The site on this molybdopterin synthase sulfur carrier subunit, from a Chloroflexota bacterium, mixes acidic and basic side chains with hydrophobic ones. An antibody must cover the greasy surface without burying charges that lack a partner.

The target sequence is: MRIKVRGFLTVREVLGGPKELTLEMNEATIAGLLRELSIQFGESFEKMFFDPESGVVNGQVAILVNGRHHSHLPDGLNTVLKDGDDVALFPPIAGG

The starting antibody Fv is: VH: QVQLQQSGPELVRPGASVKMSCKASGYTSTHLIIHWVKQRPGQALEWIGMIWSLGLDITLNQKFRGKATLNVDKSSNTAYMQLSSLTSEDSAVYYCARDGRPIDYWGQGTTLTVSS VL: DIQMTQSPASLSASVGETVTITCRASENINKNLTWYQQKQGKSPQLLVYNADNLAEGVPSRFSGSGSGTQFSLKINSLQPEDFGGYFCQHRLSPRLTFGGGTKLEVK

Predicted complex (target, then binder):
């Protein structure tokens, strides 16, 4: 399957500059997608999207699947992705 | 260099369980993506599954669901595989291998012999 | 599921000969194919990744080629240390699929 990935704001730079990437995967969840991006983009991606101690996804990032925030999906990060899905990634938002 | 050190050979009875380990060293990332692979004597390699220490992502080959259980200890950088309900068909060498796109480092293998 | 068909299953050759091993995918896998050497009783070692990229430290007498469904590993001027097992592998995250292997034996 082919998954479209778009990085916004500082995420775009972490993903190497392009507005859009296509990843080919056989079986994909949101967690699996993040794994492939971690392999490809390394420590800068990992520091942005994960708490280094716990390994849990940073609560301040946003991961949208076809416009829906992952926290509003019934399976969260275990959400199964489909061919042609659009995944939008946003950096941590500093709260006031 | 990345090195994967697997636990030693195992000789077990049918019906038992076994747990084997794969310790990574020389790895500069806090992430461990490990595949487990089975190879019976004179036969091709067979993919068992994959585990990722960051994000807690696990995928198993359907053939090994109920047979293999994958775990990882992030603090010791060690992956584990447990095989249950052992039969003679489980006698094989089991490899762990790191996924850095491509699969670039392999452990030395753990030989499992299931004998009545 | 994608199947990898590797041929020949065994091959006899002399030191100094050039040999070619092939791997066929059941569907288009672009260049997502990796070659490994596995000597008897040893773990696999990476030779070629992305079909035609030689891994670090691998002698230049090894080369890979192919795209789509047909792939080849060529070994020019065989050396004594080249005899052993070879297999192809396809990676489509998270799955791995392996060819059946080729045993390269001294004639």
């Amino acid at each position: 399957m082919r998954i479209k990935v778009r990085g916004f704001l500082t995420v775009r730079e972490v993903l190497g500059g392009p507005k859009e990437l296509t990843l080919e995967m056989n079986e994909a969840t949101i967690a699996g997608l993040l794994r492939e991006l971690s392999i490809q983009f390394g420590e800068s991606f990992e520091k942005m999207f994960f708490d280094p101690e716990s390994g849990v996804v940073n609560g301040q990032v946003a991961i949208l699947v076809n416009g829906r925030h992952h926290s509003h999906l019934p399976d969260g990060l275990n959400t199964v992705l489909k061919d042609g899905d659009d995944v939008a990634l946003f950096p941590p938002i500093a709260g006031g | 260099q990345v090195q994967l050190q697997q636990s030693g050979p195992e000789l077990v009875r049918p019906g038992a369980s076994v747990k084997m380990s794969c310790k990574a060293s020389g790895y500069t990332s806090t992430h461990l993506i490990i595949h487990w692979v089975k190879q019976r004597p004179g036969q091709a390699l067979e993919w068992i599954g994959m585990i990722w220490s960051l994000g807690l992502d696990i995928t198993l080959n359907q053939k090994f669901r109920g047979k293999a259980t994958l775990n990882v200890d992030k603090s010791s950088n060690t992956a584990y595989m447990q095989l249950s309900s052992l039969t003679s068909e489980d006698s094989a060498v089991y490899y762990c291998a790191r996924d850095g796109r491509p699969i670039d480092y392999w452990g030395q293998g753990t030989t499992l012999t299931v004998s009545s | 599921d994608i199947q990898m068909t590797q041929s020949p299953a065994s091959l006899s050759a002399s030191v100094g000969e050039t040999v070619t091993i092939t791997c066929r995918a059941s569907e288009n896998i672009n260049k997502n194919l990796t070659w490994y050497q596995q000597k008897q009783g040893k773990s696999p070692q990476l030779l070629v990744y992305n079909a035609d990229n030689l891994a670090e430290g691998v002698p230049s007498r090894f080369s890979g080629s192919g795209s789509g469904t047909q792939f080849s590993l060529k070994i020019n001027s065989l050396q004594p240390e080249d005899f052993g097992g070879y297999f192809c592998q396809h990676r489509l995250s998270p799955r791995l699929t392996f060819g059946g292997g080729t045993k390269l034996e001294v004639k």

All structures and binding effects here come from computational prediction, and none from laboratory measurement. Numbering is sequential along each chain. Each trial modifies the reference, the best design so far.

Initially, heavy-chain I33, M50, W52 and D57 surround target R35, while light-chain residues 91 to 95 meet target E24 to E27 and E36.

Trial 1, heavy-chain D99T with light-chain L92N, is expected to reduce affinity sharply. The aspartate only grazes target I39, but the leucine rests against target E24, M25 and N26, and asparagine offers less hydrophobic surface. The variant has no reliable pose, so its contacts are unknown.

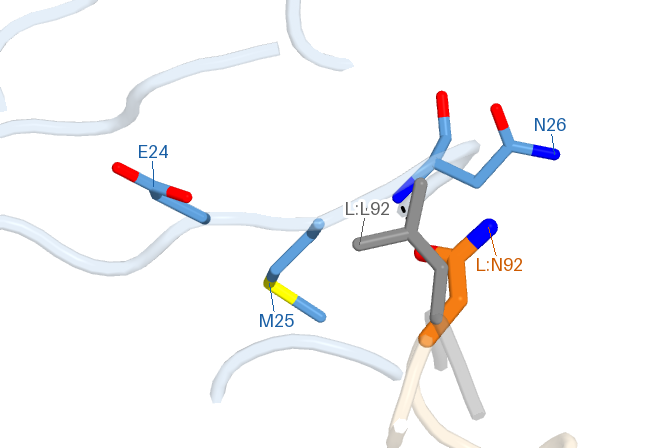
Light-chain L92N beside target E24, M25 and N26, with the old side chain gray, the new one orange and the target blue. Throughout, dashed lines are the polar contacts of just the one model drawn; the text goes by what most predictions agree on, which may be fewer bonds.

Trial 2 makes light-chain L92Y/S93T and is far inferior by the score. The serine hydrogen-bonds to target R35 and E36 and, backbone to backbone, to N26. An added methyl beside a new aromatic ring may crowd the loop, though no dependable pose emerges.

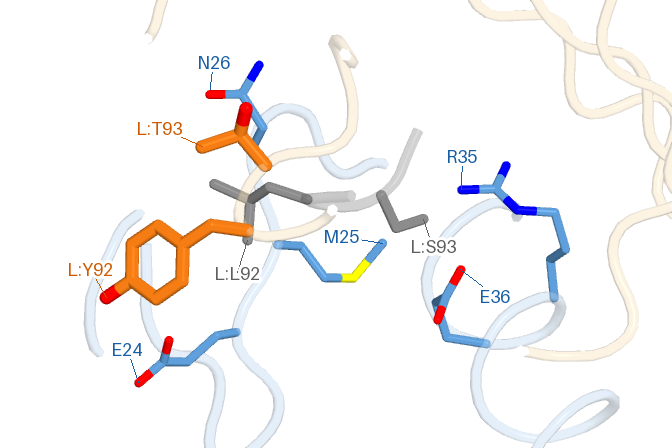
Light-chain L92Y/S93T overlaid on the earlier pose, near target E24 to N26, R35 and E36.

In trial 3, heavy-chain D57G/R101H with light-chain S93Q is expected to reduce affinity greatly. Glycine cannot keep the salt bridge to target R35, and histidine may not reach target I39 and Q40 as arginine does. The placement becomes uncertain.

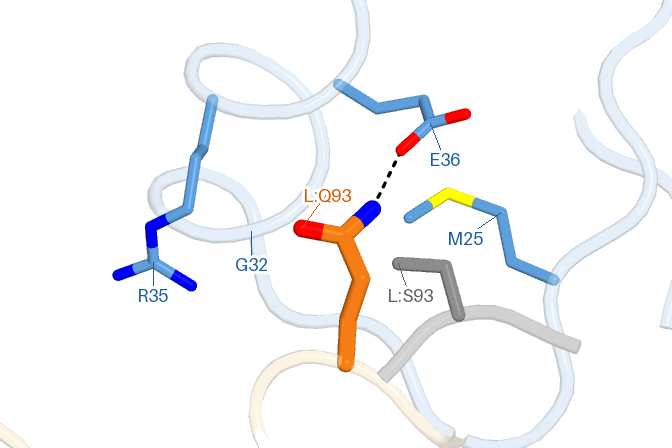
Light-chain S93Q near target M25, G32, R35 and E36.

Heavy-chain I33F/R101I with light-chain L92G, trial 4, is much inferior by the score, without a credible pose. Phenylalanine adds bulk beside target R35 and I39, isoleucine lacks a side-chain donor for target Q40, and glycine removes the leucine's packing. Any could contribute.

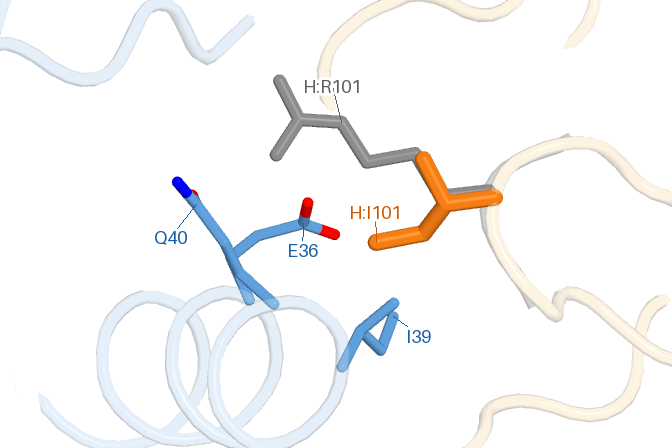
Heavy-chain R101I overlaid on the earlier pose, near target E36, I39 and Q40.

Trial 5 pairs heavy-chain L54F with light-chain S93R, and a large reduction in affinity is expected. The leucine lies against target F50 and G55, where a ring may fit poorly. Arginine could pair with target E36 but also repel R35. No trustworthy pose settles the question.

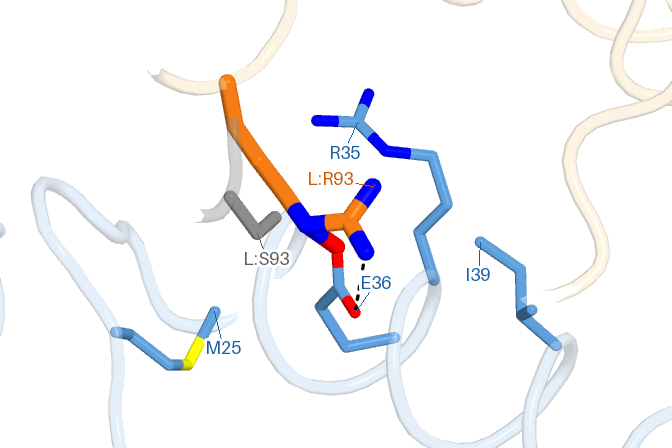
Light-chain S93R near target M25, R35, E36 and I39.

Trial 6, heavy-chain S29G with light-chain P94T, is far inferior by the score. The serine merely brushes target E46, while the proline sits against target E27. Both replacements free the backbone, which may explain why the pose becomes unreliable.

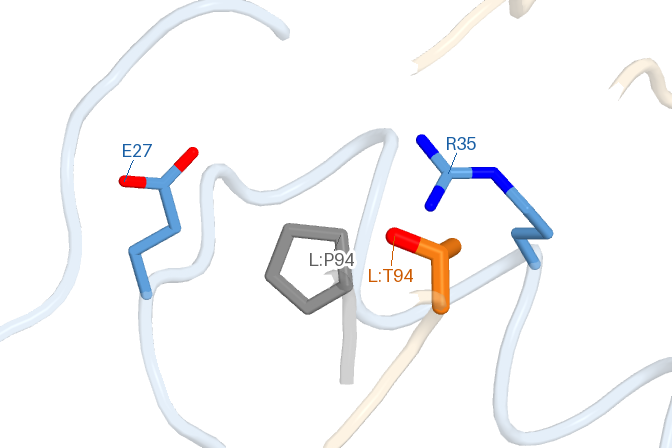
Light-chain P94T near target E27 and R35.

With heavy-chain D57P and light-chain N30L/R91T, trial 7 is expected to reduce affinity substantially and yields no dependable pose. The asparagine hardly meets target E24, so losing the charges that pair with target R35 and E36 seems the likelier cause.

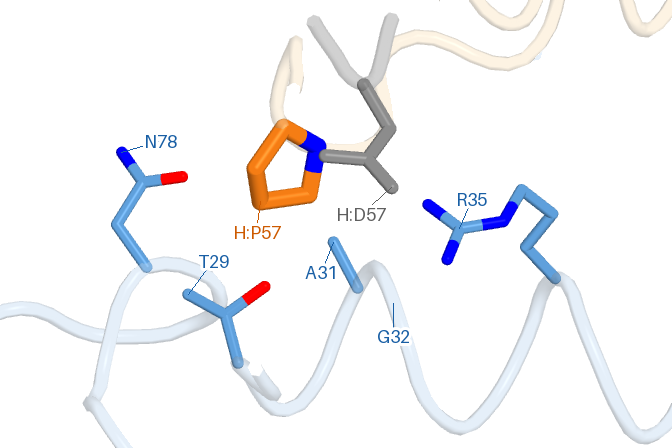
Heavy-chain D57P overlaid on the earlier pose, near target A31, G32 and R35.

Trial 8 combines heavy-chain R101W with light-chain S93H and is inferior by the score, by a wide margin. Rigid rings replace a flexible contact with target I39 and Q40 and a small one with R35 and E36. Crowding is plausible, but the placement is unresolved.

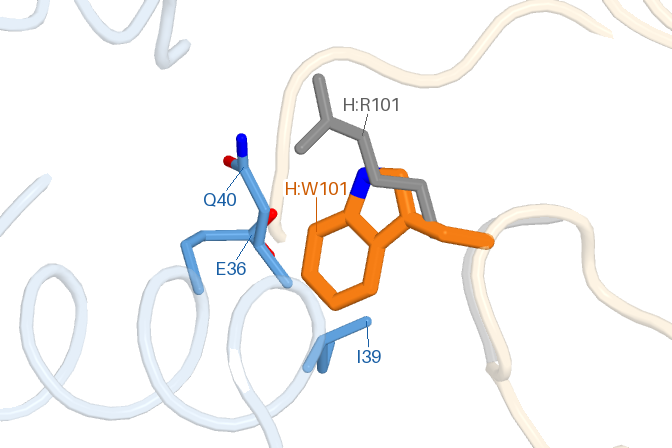
Heavy-chain R101W overlaid on the earlier pose, near target E36, I39 and Q40.

For trial 9, heavy-chain L54K with light-chain S93D, affinity is expected to be greatly reduced. Lysine brings charge to the hydrophobic contact with target F50, and aspartate may repel target E36. Again, no reliable pose results.

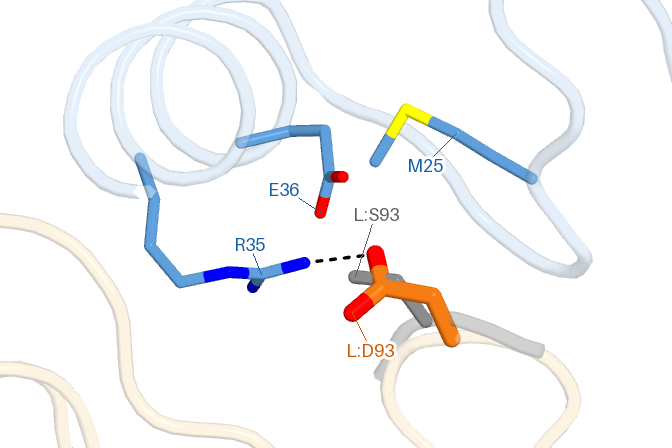
Light-chain S93D near target M25, R35 and E36.

Trial 10, heavy-chain H31R with light-chain S93W, is far inferior by the score. Arginine could in principle replace the histidine's hydrogen bond to target E46, whereas tryptophan may overfill the serine's space. Without a credible pose, this remains inference.

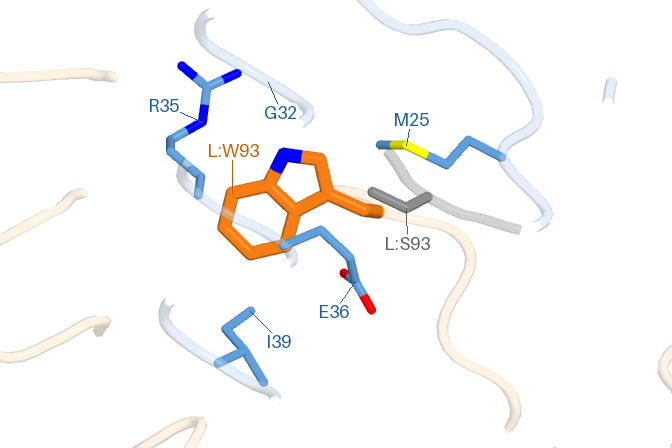
Light-chain S93W near target M25, R35, E36 and I39.

Trial 11 makes heavy-chain H31S/G55L and is expected to enhance affinity. Serine keeps the hydrogen bond to target E46, though not the histidine's packing. Where glycine only skimmed target G55, leucine now contacts target A31, F50 and L77. Covering this hydrophobic patch probably helps, although neither replacement is tested alone. Both enter the reference.

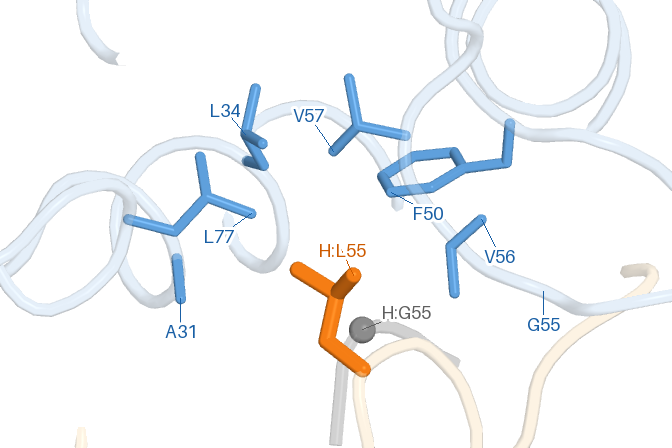
Heavy-chain G55L near target A31, F50, G55 and L77.

Heavy-chain I33L/I58T/D99F, trial 12, is superior by the score and becomes the reference. Leucine keeps the packing on target R35 and I39, while the other two make no steady target contact. Heavy-chain W52 now reaches target S38, heavy-chain L55 forms a backbone hydrogen bond with target G55, and light-chain I2 touches target N26. However, heavy-chain R101 loses its hydrogen bond to target Q40, and light-chain R91 its salt bridge to E36. These mixed changes do not clearly explain the gain.

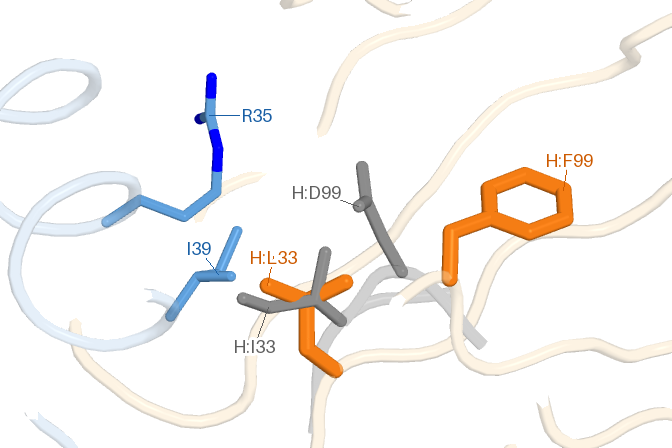
Heavy-chain I33L/D99F near target R35 and I39.

In trial 13, light-chain N30Y/S93P is expected to enhance affinity. Tyrosine trades a hydrogen bond to target E24, present in this reference, for one to the target M1 backbone, and lies against R2 and E24. Proline gives up hydrogen bonds to target E27 and E36 but keeps the backbone bond to N26 and nestles against M25 and E36. Unlike the bulkier or branched residues tried here, its compact ring may fit while stiffening the loop. Both replacements carry forward.

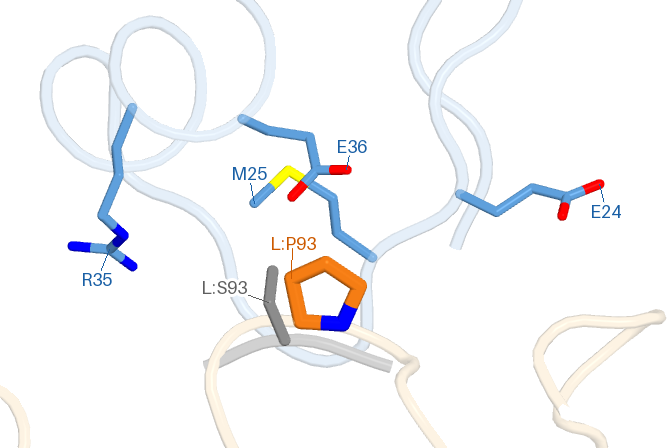
Light-chain S93P near target E24, M25, R35 and E36.

Trial 14, heavy-chain T30K with light-chain Y30K, is inferior by the score. The threonine hydrogen-bonds to target E46 and touches E43 and K47, whereas its replacement only grazes target P52. The light-chain lysine gains a salt bridge to target E24 but loses the M1 bond and approaches the positive R2. The reference stands.

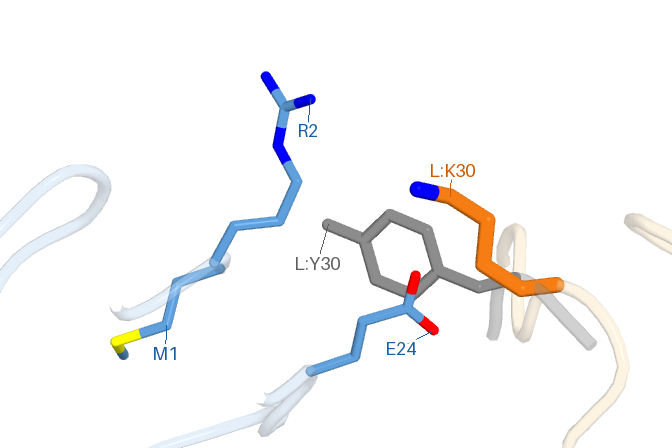
Light-chain Y30K near target M1, R2 and E24.

Trial 15 joins heavy-chain L55F to light-chain L92R and is expected to reduce affinity markedly. The pose changes: phenylalanine meets target R35, F50 and G55, losing A31 and V56, and arginine scarcely touches target E24. Both leucines probably fit their surfaces better, and both stay.

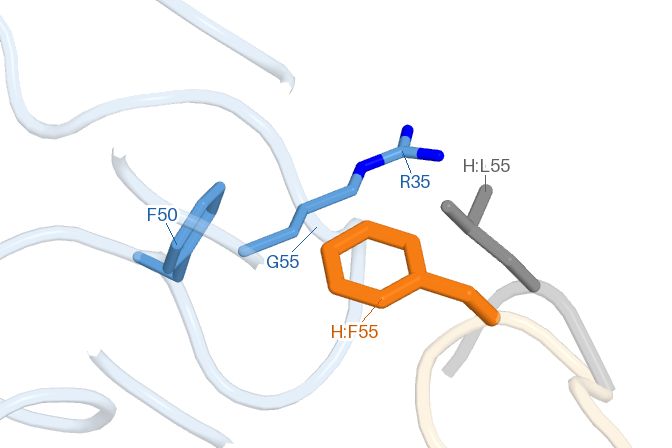
Heavy-chain L55F near target R35, F50 and G55, with the old binder overlaid on the new pose.

Trial 16, heavy-chain F99D with light-chain Y30K, is superior by the score and becomes the reference. The lysine again bridges to target E24 despite nearby R2. The restored aspartate only brushes target I39, yet light-chain R91 regains its salt bridge to target E36 and heavy-chain R101 packs against Q40. The aspartate may help position these arginines. Since light-chain Y30K also appears in trial 14, the loss there may stem from heavy-chain T30K.

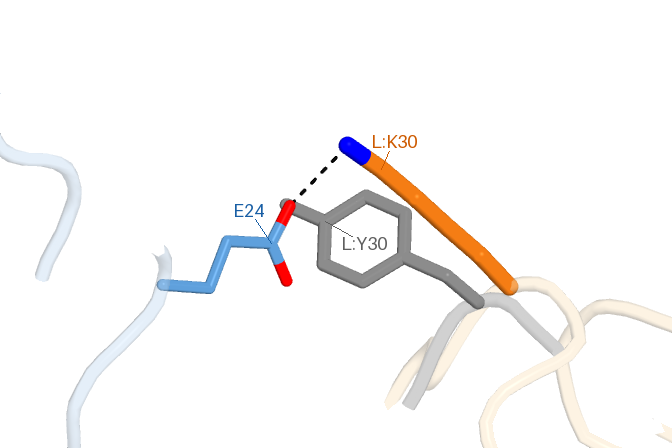
Light-chain Y30K near target E24, with the old binder overlaid on the new pose.

With heavy-chain L33Y and light-chain R95N, trial 17 is expected to reduce affinity greatly. Tyrosine still contacts target R35 and I39, but asparagine loses the salt bridge to target E27 and hardly reaches N26. Heavy-chain T30 and L55 and light-chain K30 also lose contacts, with target E46, L77 and E24 respectively, suggesting a disturbance across the interface. The reference is unchanged.

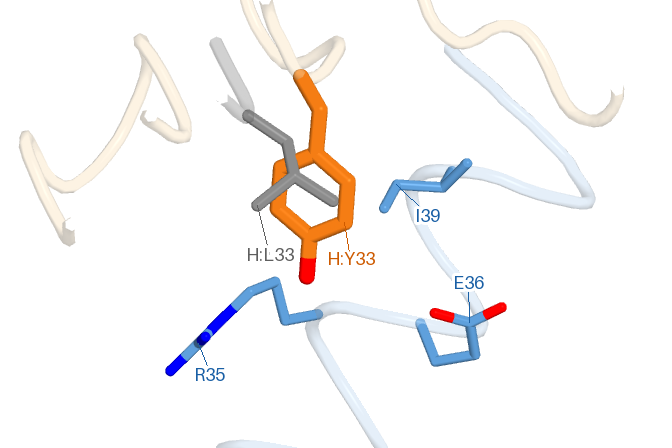
Heavy-chain L33Y near target R35, E36 and I39.

The best design comes from trial 16, carrying heavy-chain H31S/I33L/G55L/I58T and light-chain N30K/S93P. It is far superior to the start by the score, with a confidently predicted interface.

Its sequence is: VH: QVQLQQSGPELVRPGASVKMSCKASGYTSTSLLIHWVKQRPGQALEWIGMIWSLLLDTTLNQKFRGKATLNVDKSSNTAYMQLSSLTSEDSAVYYCARDGRPIDYWGQGTTLTVSS VL: DIQMTQSPASLSASVGETVTITCRASENIKKNLTWYQQKQGKSPQLLVYNADNLAEGVPSRFSGSGSGTQFSLKINSLQPEDFGGYFCQHRLPPRLTFGGGTKLEVK

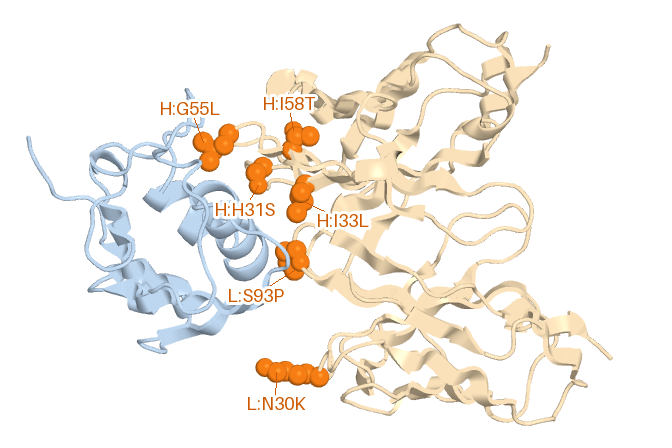
The final complex, target pale blue and binder pale orange, with side chains that differ from the start as orange spheres.

The predictions favor hydrophobic cover around target R35 and F50: heavy-chain M50 and W52, with leucines at 33, 54 and 55. They favor complementary charges, with heavy-chain D57 facing target R35 and light-chain R91 and R95 facing target E36 and E27. Small hydroxyl residues at heavy-chain 30 and 31 suit target E46, and heavy-chain R101 suits Q40. Along target E24 to E27, they favor light-chain L92 followed by two prolines, with lysine or tyrosine accepted at light-chain 30.

The changes to avoid are aromatic rings in place of those leucines, bulky or charged residues at light-chain 93, and removal of the paired charges. Because every trial combines replacements, these remain inferred preferences at each position.